How can a small helical protein grip a site built largely from loops, where lysines sit among acidic side chains, small polar residues and exposed backbone? Polar groups must give up water to meet a partner, so charge and geometry both matter. The site belongs to DNA-deoxyinosine glycosylase from Bacteroidaceae, and the binder is a 77-residue minibinder.

Target sequence, possibly one domain of the protein: MKKDELLKNRVQSLPPIIDESSEILILGTMPGKESLRSKEYYAAPNNSFWKIMKRLFNSNMEFKNYEEKVSCLKKHHIALWDTLQSCERESSLDSNIKEEEYNDIDDLLSRYPQIKKVIFNGKKAANYYKTRLPSSIAYSTSNACAKKVEEKIQNWSNVLNAKY

Starting binder: QNEEQLAEVKKFIDDYNEELDDVDDLSEDMLQVFAEMIRLARESTAPAEEKDRLMEEYFDRLHAARDKHLDEKKAAQ

Structure prediction before any mutation:
């Protein structure tokens, strides 16, 4: 494989959103193209993550910007990360993530011992990391998950133990 | 024949980290959309960005087909 072709296809995941108040860690697999480009979690317009968060934690009011999204998660003691640190991926159609490098989630949890629960955003994230903490697998917020948004909101409400 | 088609759809969904409510309860419209998505993923030589764009259009169609299917099931009760 030519060096240029290898480097073109290699993507790096985002740093965690986390602080000393975090009690729940949400883990995806790897950010999508829009998220990597913007360096913002769940930036794809058709990803329901932020629609769910605004319903559960922001009185269904729109966030003004990404900074408000991050502040909302931290206010509610929610951390975000992904299971993969980097991988080779050509497109979202390429089902074979290759050359996986994993985030050291055990190290993160040791540095933030107040985190008591892990929620996986979709089944694939749960396949890449096995936690010793209580955990749940939530419906994927990706547009590829065919569940209706209201079904996703109810599911995430249950796993986050959040009324709305 | 239907079992083989359903197994192929299930594997495709697992590869995309997706979860359907009921893979045994797929409408004809949903199966047609899945067949197109599988063909795009396996047979197309289109650039990666074009494949991603088309796949998003197919997901929108899949959601519409699923909504229609669920509405029809409710009306039949």

Nothing here is measured: all structures and outcomes are computed. Every substitution is in the binder, and each trial is made from, and compared with, the best design so far.

## Trial 1: Along helix 3

Binder Phe59 rests on target Asn143 and Ala144, His63 hydrogen-bonds to the target backbone at Asn143 and Cys145, and Arg66 pairs with target Glu151. What follows from Phe59 to Ile, His63 to Leu and Arg66 to Glu?

Prediction: The variant scores below the start, which is kept. No reliable pose emerges. Lost hydrogen bonds or the reversed charge could be responsible, but their effects cannot be separated.

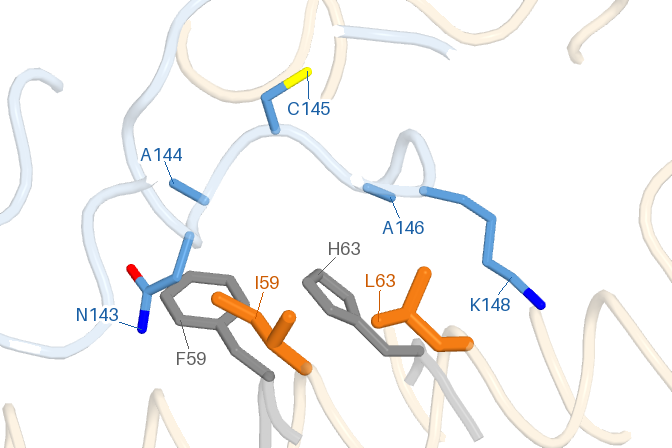
His63 to Leu and Phe59 to Ile near target Asn143 to Ala146, with old side chains gray, new ones orange and target residues blue. Here and below, any dashes link polar atoms that lie close in one sampled model; a bond that most other predictions lack is treated as absent in the text.

## Trial 2: A shorter acid

In a binder loop, Glu19 lies against target Lys123. What does Glu19 to Asp do?

Prediction: It is expected to give a stronger binder and is carried forward. Asp19 hydrogen-bonds to the backbone of target Ser140, and binder Leu62 now meets target Ala146. The charge is unchanged, so placement of the carboxylate probably explains the gain.

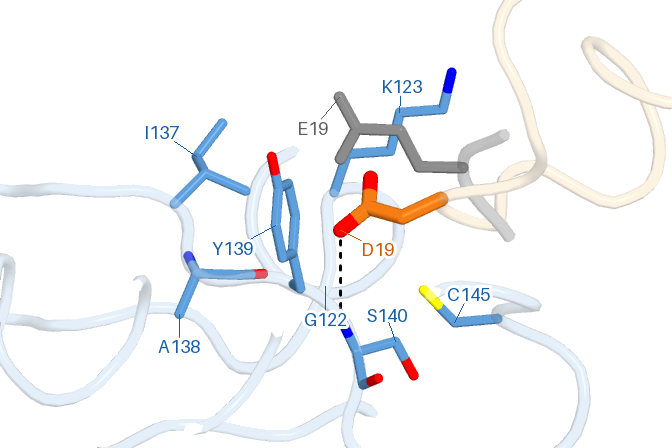
Glu19 to Asp near target Lys123, Tyr139 and Ser140.

## Trial 3: Positions 16, 51 and 56

Binder Tyr16 and Lys51 touch target Leu93, with Tyr16 also bonding to the backbone of target Ser92. Binder Glu56 hydrogen-bonds to target Asn46 and Asn143. How do Tyr16 to Asp, Lys51 to Ile and Glu56 to Ser fare?

Prediction: Together they are predicted to destabilize the complex greatly and are dropped. The pose is uncertain, though the shorter Asp and Ser may fail to reach the old partners.

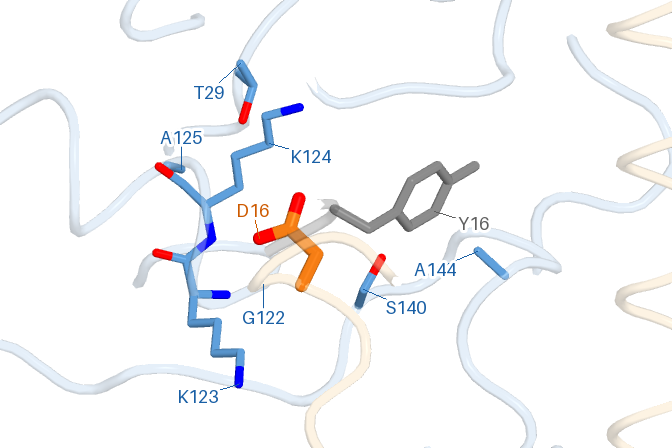
Tyr16 to Asp, laid onto the earlier design's pose, near target Lys123 and Lys124.

## Trial 4: Aromatics and a valine

Binder Glu49 grazes target Lys33. Binder Leu62 and His63 touch target Ala146, and the histidine hydrogen-bonds to target Asn143. What comes of Glu49 to Tyr, Leu62 to Trp and His63 to Val?

Prediction: This design scores far below the best design so far and is set aside, with no dependable pose. Valine cannot replace histidine's hydrogen bonds and tryptophan may crowd the target loop, but neither cause is isolated.

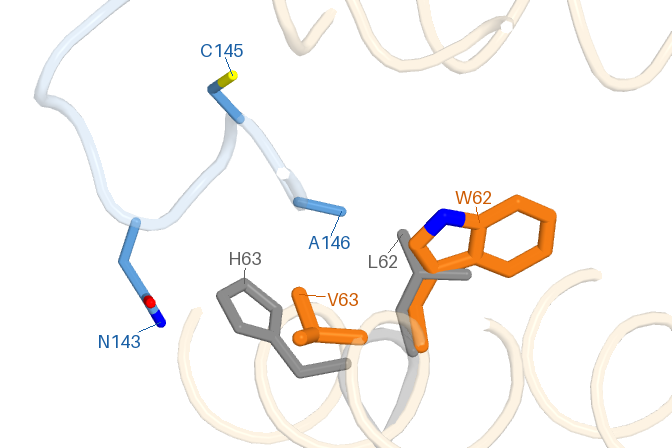
His63 to Val and Leu62 to Trp near target Asn143, Cys145 and Ala146.

## Trial 5: From helix 1 into the loop

Binder Tyr16 contacts target Ser92 and Leu93, Glu18 brushes target Lys123, Lys124 and Ala144, and Asp19 bonds to the target backbone at Ser140. What happens with Tyr16 to Gln, Glu18 to Ile and Asp19 to Glu?

Prediction: A much stronger binder is expected, and all three are kept. Gln16 hydrogen-bonds to target Ser95, while Ile18 only skims target Ala144. Glu19 retains the Ser140 bond, nestles against target Ser140 and Cys145, and pairs its backbone with that of target Ala144 and Ala146. Binder Glu56 and Asp60 lose their bonds to target Asn143, and binder Leu62 leaves Ala146.

The backbone pairing plausibly outweighs these losses. Glu19 lacks it in the starting design, which suggests that the neighboring substitutions help seat the loop.

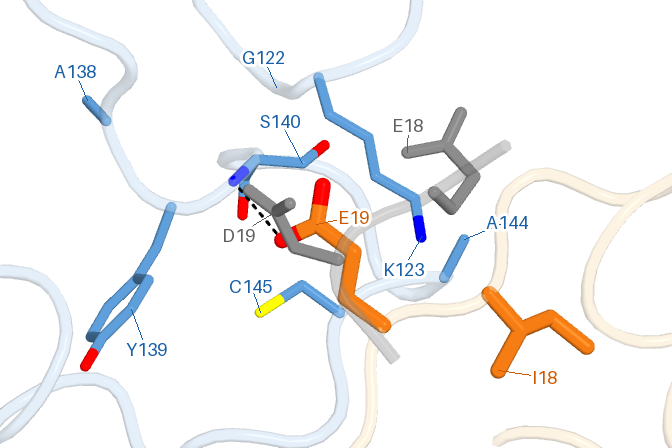
Asp19 to Glu and Glu18 to Ile near target Ser140, Ala144 and Cys145.

## Trial 6: A ring at position 18

Binder Ile18 makes only glancing contact with target Ala144. What is the effect of Ile18 to Tyr?

Prediction: It is predicted to destabilize the complex greatly, so Ile18 stays. Tyr18 settles against Ala144, binder Phe59 loses that same contact, and binder Glu19 gains a bond to the backbone of target Lys123. The two rings may compete for one small surface, so an added contact need not be a net gain.

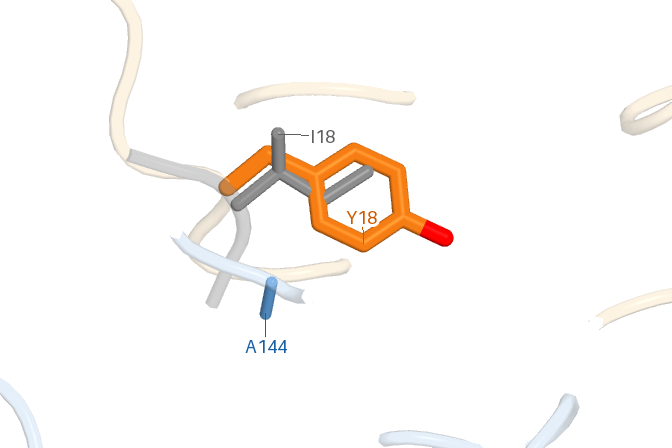
Ile18 to Tyr beside target Ala144.

## Trial 7: Positions 41 and 63

Binder Ala41 just reaches target Leu93. Binder His63 bonds to the backbone of target Asn143 and leans on that residue and Ala146. Where do Ala41 to Val and His63 to Ser leave the design?

Prediction: It scores about level with the best design so far, and neither substitution is adopted. Val41 has no lasting target contact, while Ser63 bonds to the backbone of Ala146. One hydrogen bond may be standing in for another.

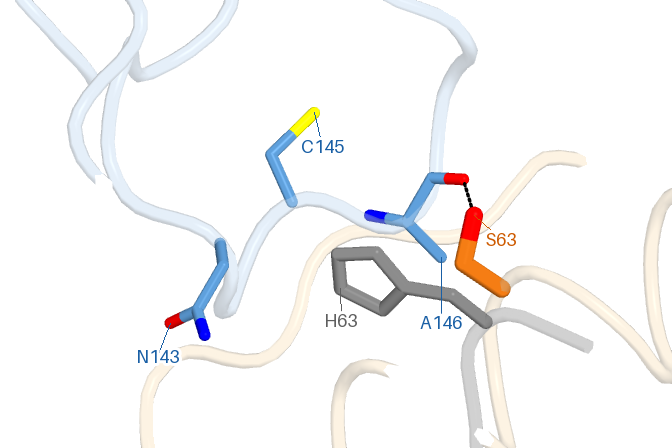
His63 to Ser near target Asn143, Cys145 and Ala146.

## Trial 8: An amide and a hydroxyl

Binder Glu56 now scarcely contacts target Asn46 and Asn143, while Phe59 covers target Asn143 and Ala144. What do Glu56 to Asn and Phe59 to Tyr bring?

Prediction: The pair is predicted to stabilize the complex and is carried forward. Asn56 hydrogen-bonds to both target asparagines, Tyr59 preserves the ring's contacts, and binder Ala48 gains contact with target Glu90. An amide both donates and accepts hydrogen bonds, which may suit these partners, although the tyrosine could also contribute.

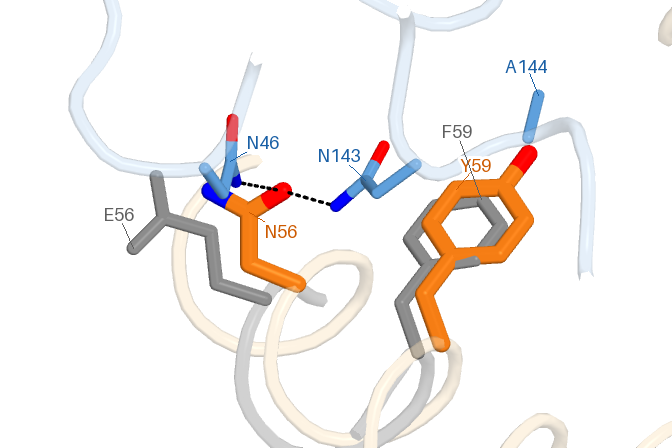
Phe59 to Tyr and Glu56 to Asn near target Asn46, Asn143 and Ala144.

## Trial 9: Positions 16, 51 and 52

Binder Gln16 bonds to target Ser95, and binder Lys51 has no regular partner. Binder Asp52 forms a salt bridge with target Lys33 and hydrogen bonds with target Ser92. How does the design respond to Gln16 to Tyr, Lys51 to Phe and Asp52 to Glu?

Prediction: It is expected to be a far weaker binder and is discarded. Its placement is unreliable, but a longer acid might misalign the bonds at position 52, and either ring could interfere.

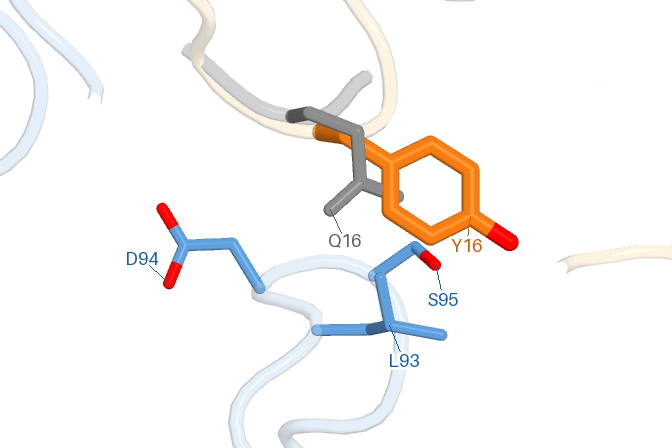
Gln16 to Tyr, laid onto the earlier design's pose, near target Leu93, Asp94 and Ser95.

## Trial 10: Positions 19, 48 and 59

Binder Glu19 bonds to the target backbone at Ser140, Ala144 and Ala146. Binder Ala48 sits against target Glu90 and Ser91, and Tyr59 against target Asn143 and Ala144. What results from Glu19 to Thr, Ala48 to Gln and Tyr59 to Met?

Prediction: The variant scores far below the best design so far and is dropped. Gln48 and Met59 keep the same partners. Thr19 preserves the backbone pairing but loses Ser140, and binder Asp52 loses its bonds to target Ser92. These polar losses are a likely cause.

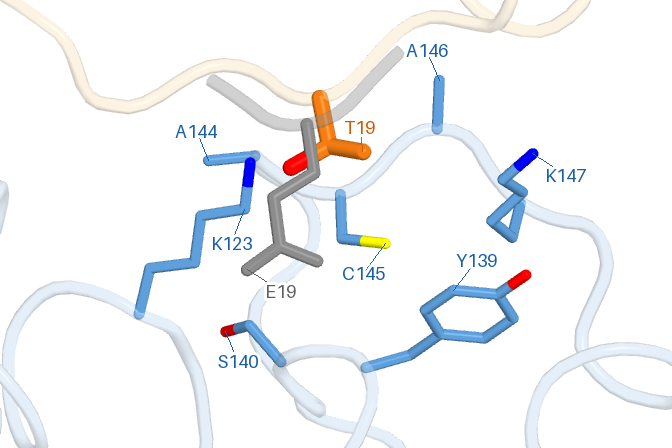
Glu19 to Thr near target Ser140, Ala144, Cys145 and Ala146.

## Trial 11: Positions 17, 19 and 52

Binder Asn17 touches target Lys124, Glu19 holds the target loop around Ser140, and Asp52 engages target Lys33 and Ser92. What should follow Asn17 to Ile, Glu19 to Phe and Asp52 to Tyr?

Prediction: Much weaker binding is expected, and none is kept. No trustworthy pose is available, but removing both carboxylates probably sacrifices polar contacts on separate parts of the site.

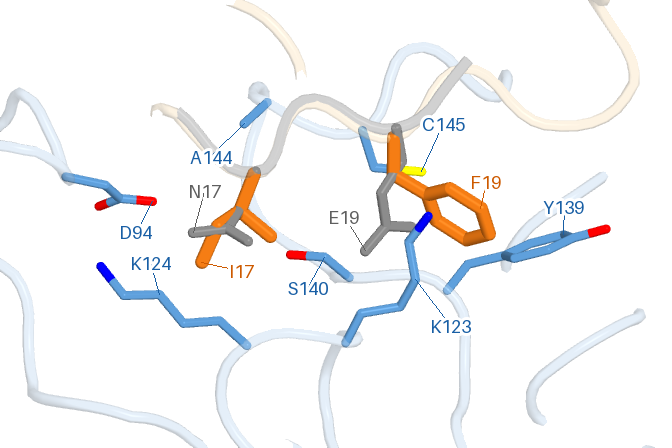
Glu19 to Phe and Asn17 to Ile, laid onto the earlier design's pose, near target Lys124, Ser140 and Cys145.

## Trial 12: Positions 19, 48 and 63

Binder Glu19 and His63 bond to the target backbone at Ser140 and Asn143 respectively, and binder Ala48 meets target Glu90 and Ser91. How do Glu19 to Leu, Ala48 to Met and His63 to Gln compare?

Prediction: They are predicted to destabilize the complex severely and are left behind. The pose is unresolved. Leucine's side chain cannot hydrogen-bond, which may account for part of the loss.

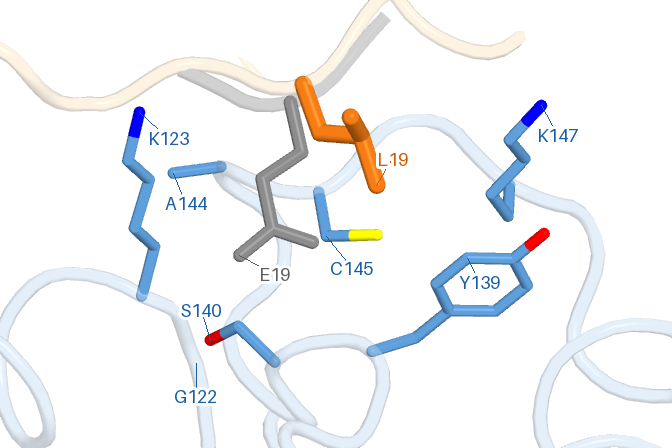
Glu19 to Leu near target Tyr139, Ser140 and Cys145.

## Trial 13: Positions 20, 21 and 52

Binder Leu20 brushes target Ala146, while binder Asp21 and Asp52 form salt bridges with target Lys147 and Lys33. What do Leu20 to Ile, Asp21 to Pro and Asp52 to Ser do?

Prediction: The best design so far stands, as this variant scores far below it and cannot be placed reliably. Losing both acids is a plausible reason, and proline may also distort the binder loop.

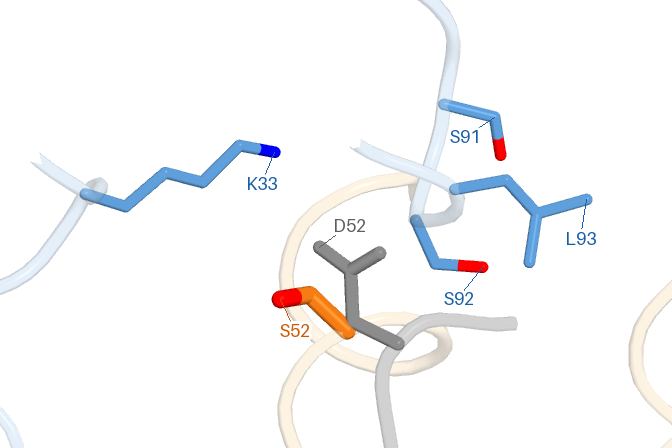
Asp52 to Ser near target Lys33, Ser91, Ser92 and Leu93.

## Trial 14: Positions 19 and 49

Binder Glu19 bonds to the backbone of target Ser140, and binder Glu49 hardly reaches target Lys33. What is the net effect of Glu19 to Tyr and Glu49 to Asp?

Prediction: The result is expected to be a much weaker binder and is not retained. Asp49 gains a salt bridge with Lys33. Tyr19 keeps the backbone pairing and lies against target Tyr139, Cys145 and Lys147, but loses Ser140. Binder Ala48 and Arg66 lose their packing against target Glu90 and Lys147. The new contacts apparently cannot repay these losses.

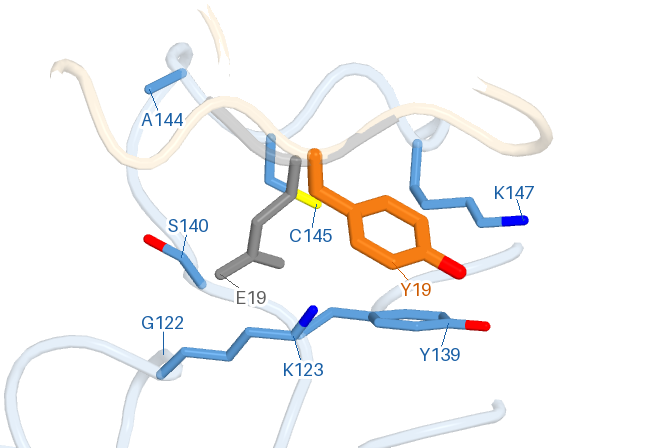
Glu19 to Tyr near target Tyr139, Ser140, Cys145 and Lys147.

## Trial 15: Positions 18, 21 and 48

Binder Ile18 skims target Ala144, Asp21 pairs with target Lys147, and Ala48 rests on target Glu90 and Ser91. What comes of Ile18 to Phe, Asp21 to Glu and Ala48 to Ser?

Prediction: The set is predicted to destabilize the complex greatly and is dropped. Phe18 presses on Ala144, Glu21 keeps the salt bridge, and Ser48 bonds to the backbone of Glu90. However, binder Glu19 and Asn56 lose their bonds to target Ala146 and Asn143 respectively. As in trial 6, a ring at position 18 may disturb nearby contacts.

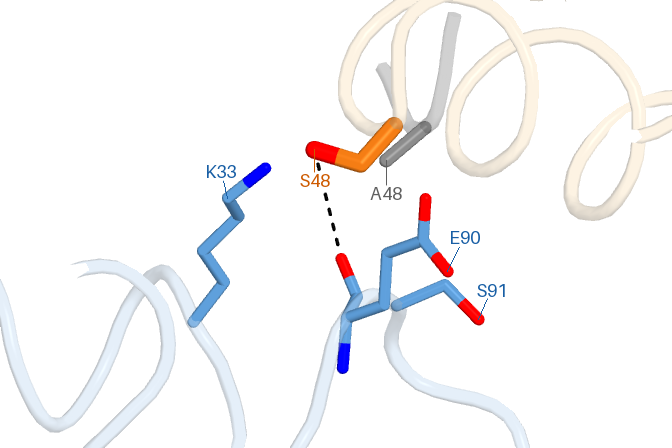
Ala48 to Ser near target Lys33, Glu90 and Ser91.

## Trial 16: Redistributing charge

Binder Glu19 bonds to target Ser140, Asp21 pairs with target Lys147, and Asn56 bridges target Asn46 and Asn143. How do Glu19 to Ile, Asp21 to Asn and Asn56 to Asp fare?

Prediction: This variant scores far below the best design so far and is not kept. Ile19 retains the backbone pairing without the Ser140 bond, and Asn21 gives up the salt bridge. Asp56 keeps its hydrogen bonds but puts a negative charge near target Glu34. Each could contribute.

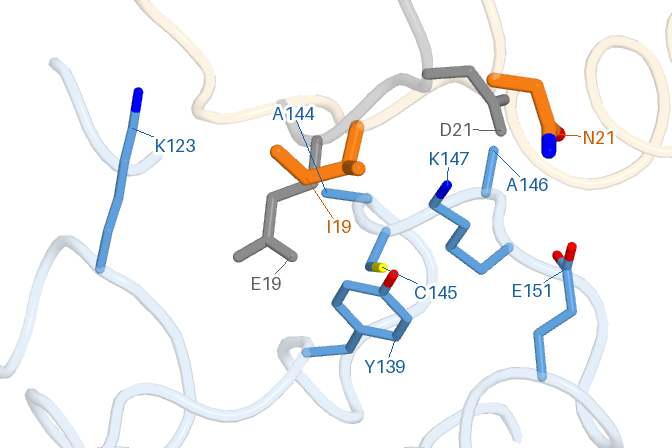
Glu19 to Ile and Asp21 to Asn near target Cys145, Lys147 and Glu151.

## What the target wants

The overall best design comes from trial 8 and scores far above the start. It carries Tyr16 to Gln, Glu18 to Ile, Glu56 to Asn and Phe59 to Tyr.

Final binder: QNEEQLAEVKKFIDDQNIELDDVDDLSEDMLQVFAEMIRLARESTAPAEEKDRLMNEYYDRLHAARDKHLDEKKAAQ

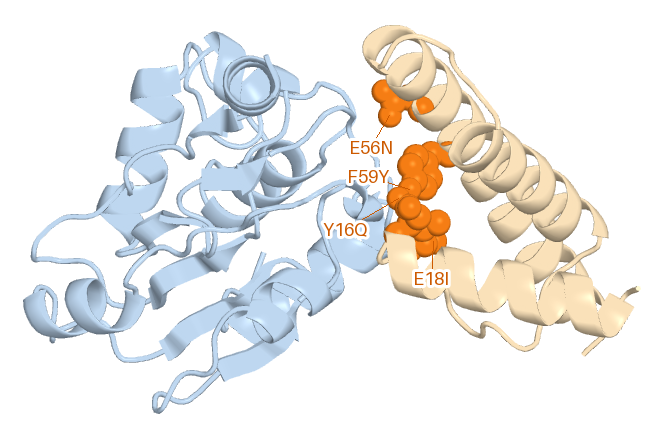
The whole final complex, with the target pale blue, the binder pale orange and side chains that differ from the start as orange spheres.

The predictions favor a binder loop that pairs with the target backbone at Ala144 and Ala146, with an acid at position 19 reaching target Ser140. Glu fills that role alongside binder Gln16 and Ile18, whereas Asp is preferred in the starting context. They also favor binder Asp21 facing target Lys147, and binder Asp52 engaging target Lys33 and Ser92, although these acids are only ever replaced in combination with other substitutions.

Along binder helix 3, the favored pattern is a small Ala48 against target Glu90 and Ser91, a nonpolar Met55 on target Leu93, a neutral amide at 56 between target Asn46 and Asn143, a ring at 59 over target Asn143 and Ala144, and a side chain at 63 that can bond to the target backbone.

The clearest thing to avoid is an aromatic ring at binder position 18. The combined trials also argue against removing the acids at 19, 21 and 52, even where the replacement offers more nonpolar contact.